Q: What surface does the binder cover on this target, a DUF4365 domain-containing protein from Clostridium?

A: A largely hydrophobic patch formed by two helices and a nearby loop and strand, with polar residues along its edges. The 74-residue minibinder meets it with its first and third helices. Nothing here has been made or tested; structures and binding effects alike are predictions.

Q: The target sequence is MDKNLDNMSTAELGNYAKGFLSDILKNLGVNVIDYKHNEANICVKGKADFFKLKVKSIRKPNTGYIKIKKKDIDTQDNSLFIATILFYRDEISKIFLIPVVDLTGDNDLFRDRDYKGKKSTPEWGLNVTEKNMNILNQYELSKMISKLM

The starting binder, our first parent sequence, is LEKKFNYLAGFAFNIIKILAEFRPALAEEIKRRVKELVAEFKGTPPSNVGRLQEIYNELKRVFKRLAEATKKEL

The first round combines I18T, F63Y and A67L. Binder Ile18 rests against target Leu141, Ser142 and Ile145, binder Phe63 meets target Asn27, and binder Ala67 grazes target Asn27 and Leu28. Does this hurt or help binding?

A: It is predicted to hurt badly, leaving no reliable placement on the target. Threonine offers less hydrophobic surface and leucine may crowd the interface, but the three effects cannot be separated.

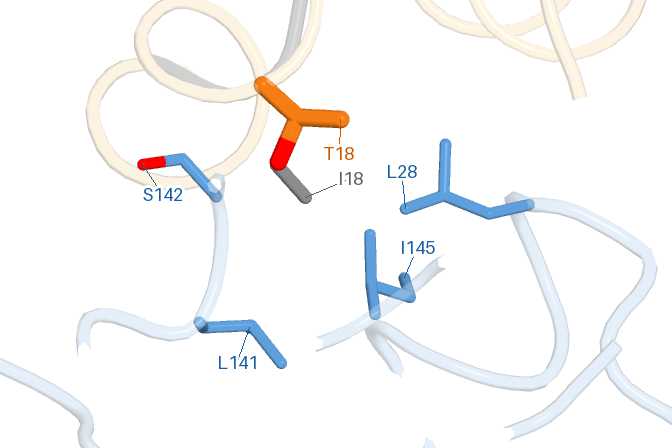
I18T on the earlier pose near target Leu28, Leu141, Ser142 and Ile145, with the old side chain gray, the new one orange and target residues blue. Each close-up shows one of several predicted models, with close polar atoms joined by dashes; the text follows the consensus of the predictions, so the two can differ.

Q: I18H changes that same isoleucine alone. Would it bind less well than the parent sequence?

A: Yes, less well in the prediction. The binder sits differently, and its His18 makes no lasting contact. A polar ring probably suits target Leu141 and Ile145 poorly.

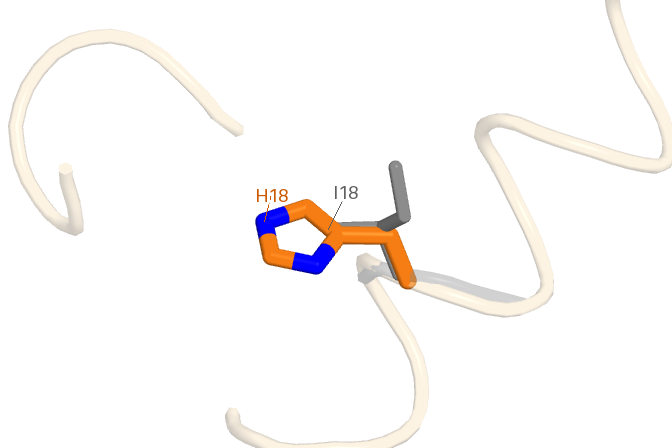
I18H, with the old binder laid onto the new pose and no target residue near enough to draw.

Q: Binder Lys71, in the third helix, lies against target Leu28 and Gly29. Would I regret ordering K71P?

A: Probably; predicted binding gets far worse, with no dependable arrangement of the pair. Proline lacks lysine's reach and may distort the helix.

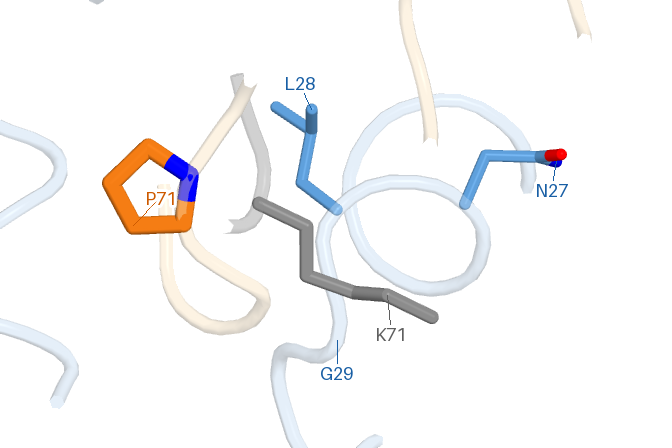
K71P on the earlier pose, near target Asn27, Leu28 and Gly29.

Q: Next come Y7F, I18H and E21D together. Binder Tyr7 touches target Tyr16 and Phe20 and hydrogen-bonds to Asp23, while binder Ile18 and Glu21 both meet target Ser142. Is affinity gained or lost?

A: Much of the predicted affinity is lost, and the binder's position becomes uncertain. I18H is already unfavorable alone; removing the tyrosine hydroxyl or shortening the glutamate may add to the damage.

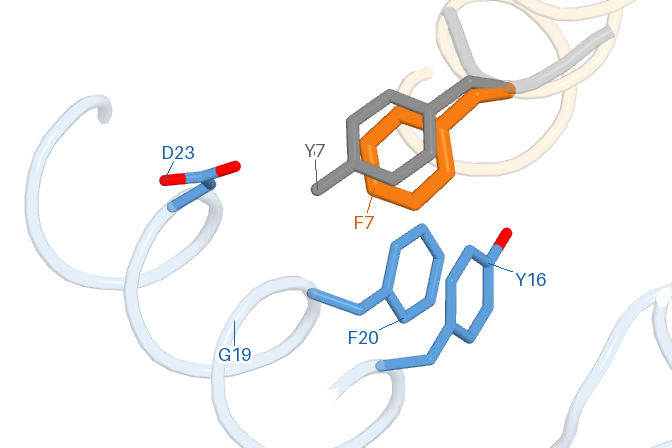
Y7F on the earlier pose, near target Tyr16, Gly19, Phe20 and Asp23.

Q: Y7R replaces that same tyrosine beside target Tyr16, Phe20 and Asp23. What is the net effect?

A: A net gain in predicted binding, so this becomes the parent sequence. Binder Arg7 gives up the aromatic contacts for a salt bridge with target Asp23, which plausibly explains the gain. Binder Asn14 also reaches target Ile95, while binder Phe11 leaves target Asn27.

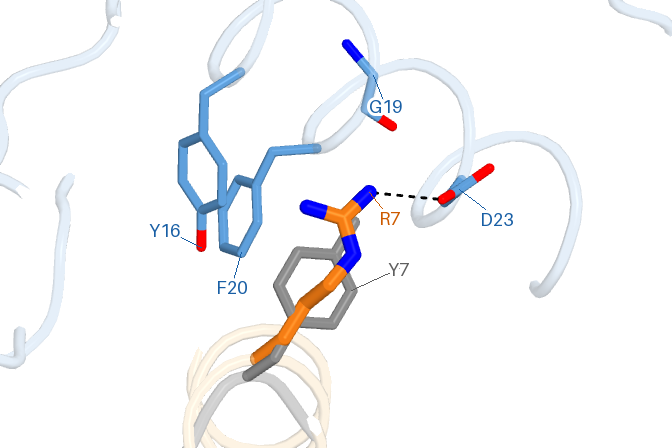
Y7R with target Tyr16, Gly19, Phe20 and Asp23.

Q: Binder Ile15, in the first helix, sits against target Leu28. Would I15W hurt the binder's grip?

A: Yes, it is expected to weaken binding greatly, and no credible complex emerges. Tryptophan is hydrophobic too, but probably too large for this space.

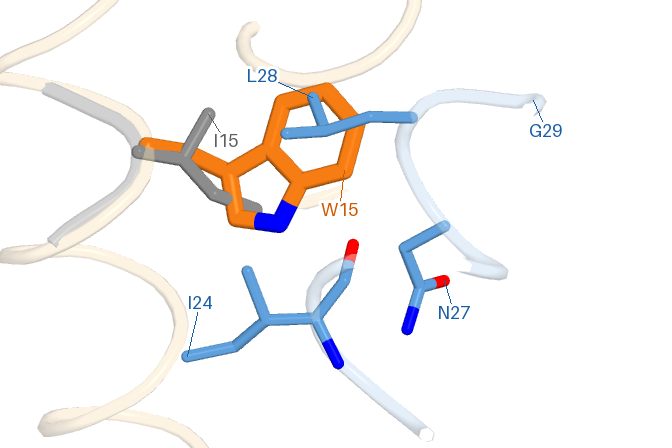
I15W on the earlier pose, near target Ile24, Asn27, Leu28 and Gly29.

Q: Now take F11R, F13Y and N14Q. Binder Phe11 contacts target Phe20, Asp23 and Ile24; binder Phe13 touches target Ile92; binder Asn14 meets target Ile24 and Ile95 and hydrogen-bonds to Ser93. Does the set hurt or help?

A: It helps predicted binding, and all three carry forward. Binder Arg11 keeps the old contacts and hydrogen-bonds to target Asn27, and binder Tyr13 stays on target Ile92. Binder Gln14 adds target Phe20 and bonds to the Ser93 backbone. Meanwhile binder Arg7 loses its salt bridge and leans on target Tyr16. Long side chains may serve both the hydrophobic patch and its polar edge, but no single change can be credited.

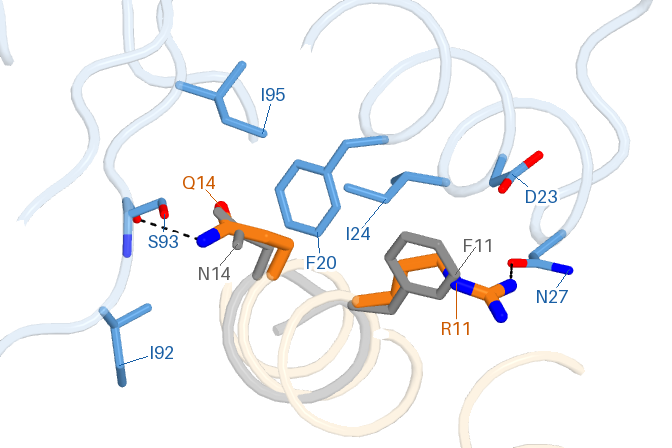
N14Q and F11R with target Phe20, Asp23, Ile24, Asn27, Ile92, Ser93 and Ile95.

Q: Binder Lys3 only brushes target Asn4. Would K3A bind less well?

A: No, about as well by prediction, so the lysine stays. Binder Ala3 just skims target Asp2, suggesting this position is peripheral.

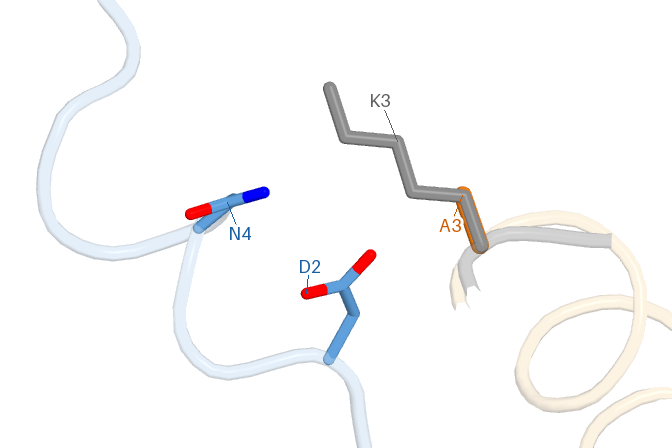
K3A with target Asp2 and Asn4.

Q: Binder Arg7 now rests on target Tyr16. Is R7Y something I'd regret ordering?

A: No, it improves predicted binding and joins the parent sequence. Binder Tyr7 contacts target Tyr16, Phe20 and Asp23, with hydrogen bonds to Asp23 and the backbone of Gly19 and Phe20. This reverses Y7R, but in a new setting: with the salt bridge gone, arginine has apparently lost its advantage.

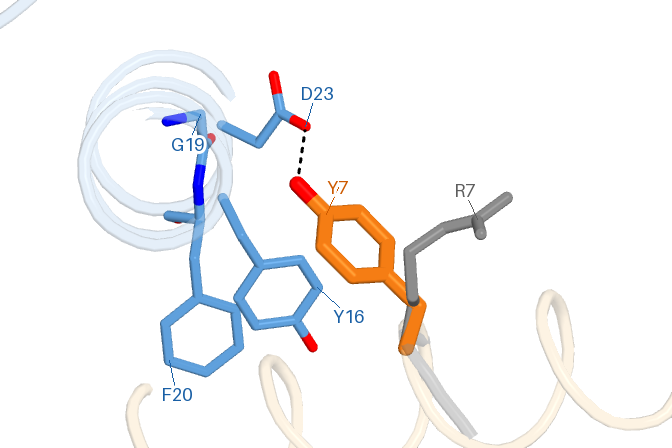
R7Y with target Tyr16, Gly19, Phe20 and Asp23.

Q: Binder Arg11 lies along target Phe20, Asp23 and Ile24 and hydrogen-bonds to Asn27. Does R11Q gain or lose affinity?

A: Neither; computed affinity is about unchanged, and arginine stays. Binder Gln11 covers the same stretch, bonding instead to the backbone of target Phe20 and Ile24, while binder Tyr7 fits less closely against target Asp23. The positive charge seems dispensable.

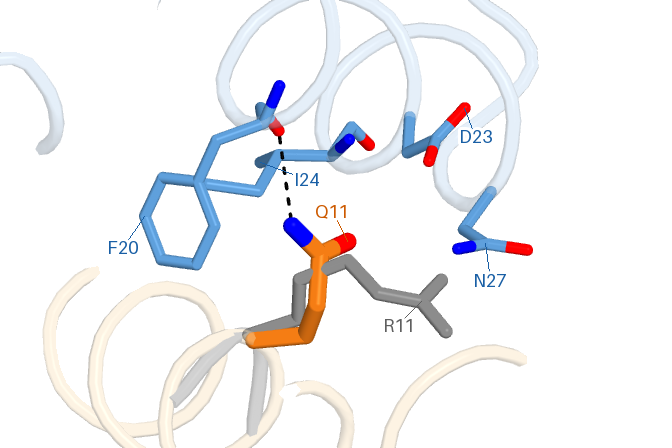
R11Q with target Phe20, Asp23, Ile24 and Asn27.

Q: Binder Lys71 still touches target Leu28 and Gly29. What is the net effect of K71L?

A: A net loss in predicted binding. Binder Leu71 keeps target Leu28 but misses Gly29. A flexible chain with a charged tip may suit this edge better than a branched hydrophobic one.

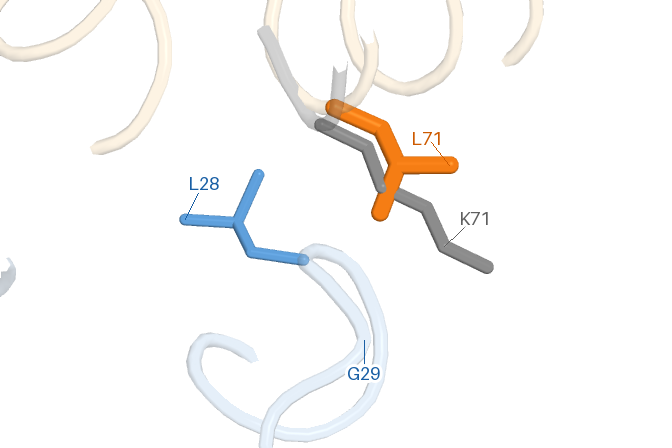
K71L with target Leu28 and Gly29.

Q: Binder Phe63, in the third helix, rests on target Asn27. Would F63M hurt the grip?

A: No, modelled binding holds steady, and the parent sequence stands. Binder Met63 hardly reaches target Asn27, though binder Ile15 now meets it, and binder Lys71 leaves target Gly29. The ring appears unnecessary, and losing the Gly29 contact probably cannot explain K71L by itself.

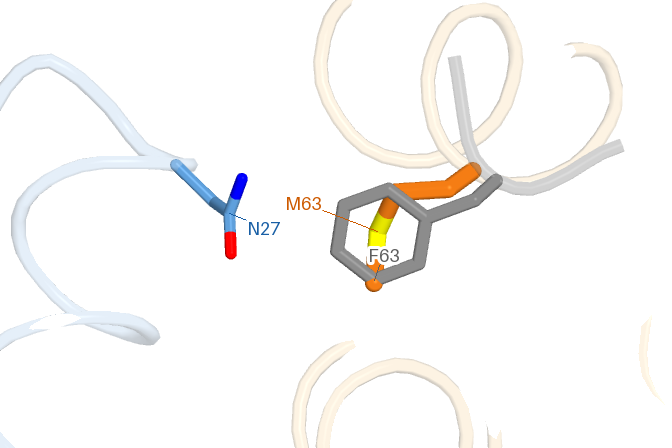
F63M with target Asn27.

Q: R11I replaces the arginine spanning target Phe20, Asp23, Ile24 and Asn27. Does it hurt or help?

A: Neither, in the prediction, so it is not kept. Binder Ile11 touches only target Phe20 and Ile24, and binder Lys71 again leaves target Gly29. Covering that hydrophobic pair, as arginine and glutamine also do, may be what counts.

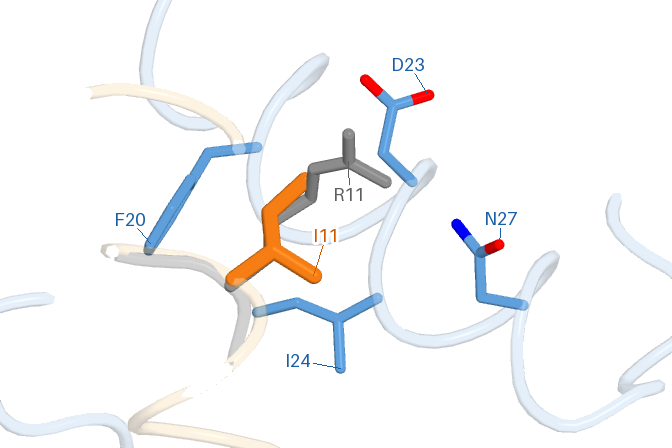
R11I with target Phe20, Asp23, Ile24 and Asn27.

Q: K71Y again changes the lysine beside target Leu28 and Gly29. Would it bind less well?

A: Yes, far less well as modelled, with no trustworthy binding position. A rigid ring may not fit where lysine can bend.

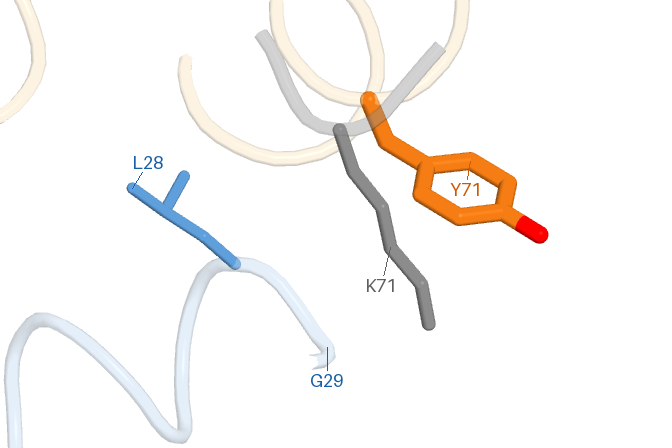
K71Y on the earlier pose, near target Leu28 and Gly29.

Q: Binder Gln14 contacts target Phe20, Ile24 and Ile95 and bonds to the Ser93 backbone. Would I regret Q14I?

A: Not really; predicted binding is about the same, and glutamine remains. Binder Ile14 touches all those residues without the hydrogen bond, and binder Lys17 also loses its bond to the target's Ser93 backbone. Hydrophobic contact may compensate.

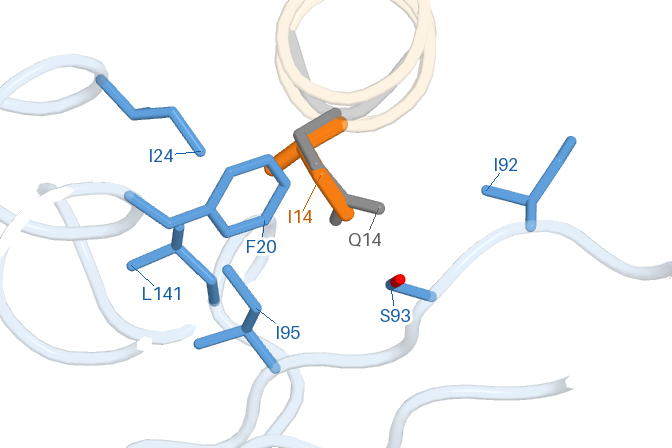
Q14I with target Phe20, Ile24, Ile92, Ser93, Ile95 and Leu141.

Q: Binder Thr70, in the third helix, touches target Leu28. Does T70W gain or lose affinity?

A: It loses a great deal of predicted affinity. Binder Trp70 still touches target Leu28 and even bonds to its backbone, while binder Ile15 and Ile18 pick up target Asn27 and Leu28, respectively. But binder Gln14, Lys17 and Ile18 lose target Phe20, Ser93 and Ile145, in that order. The bulky ring probably unseats the first helix.

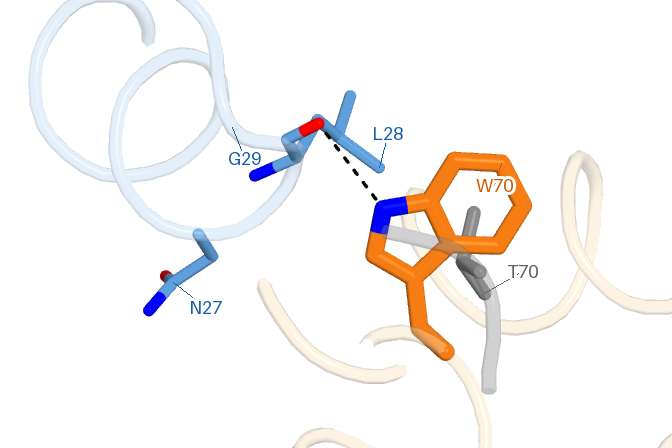
T70W with target Asn27, Leu28 and Gly29.

Q: F63Y, alone this time, adds a hydroxyl to the ring against target Asn27. What is the net effect?

A: No net effect is predicted, so phenylalanine stays. Binder Tyr63 keeps the contact and hydrogen-bonds to target Asn27, and binder Asn6 meets target Asp2. The new bond may merely replace one to water. This points to I18T, A67L or both as the likelier trouble in the first round.

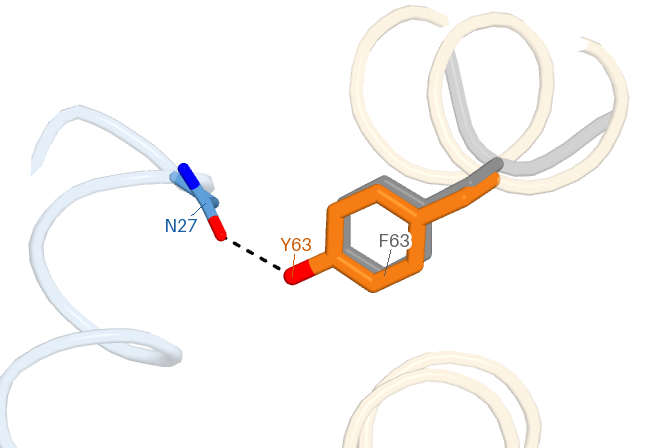
F63Y with target Asn27.

Q: Which design comes out best overall?

A: The parent sequence established by R7Y, which differs from the start by F11R, F13Y and N14Q. It is predicted to bind far better than the start, with a confidently modelled interface.

Its sequence is LEKKFNYLAGRAYQIIKILAEFRPALAEEIKRRVKELVAEFKGTPPSNVGRLQEIYNELKRVFKRLAEATKKEL

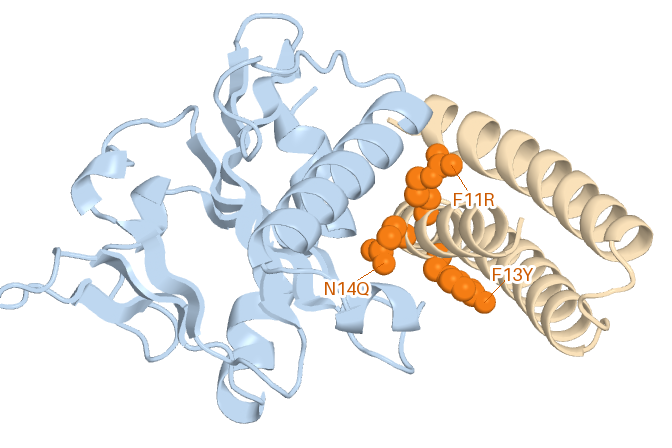
The final complex, with the target pale blue, the binder pale orange and side chains that differ from the start as orange spheres.

Q: What does this target want from a binder?

A: The predictions favor a first helix that covers the hydrophobic patch closely. Binder positions 11 and 14 cover target Phe20 and Ile24: arginine, glutamine or isoleucine serves at 11, and glutamine or isoleucine at 14. With Arg11, Tyr13 and Gln14 in place, binder position 7 prefers tyrosine, which offers a ring to target Tyr16 and Phe20 and a hydroxyl to Asp23. Isoleucine suits binder position 15, against target Leu28, and position 18, against target Leu141 and Ile145.

At the edges, binder Tyr13 meets target Ile92 and binder Glu21 forms a salt bridge with target Lys143, though neither is examined alone. Binder positions 3 and 63 tolerate the changes tried.

Around target Leu28, the predictions favor keeping the binder's small Thr70 and flexible Lys71. They argue against tryptophan at binder positions 15 and 70, histidine at 18, and proline, leucine or tyrosine at 71.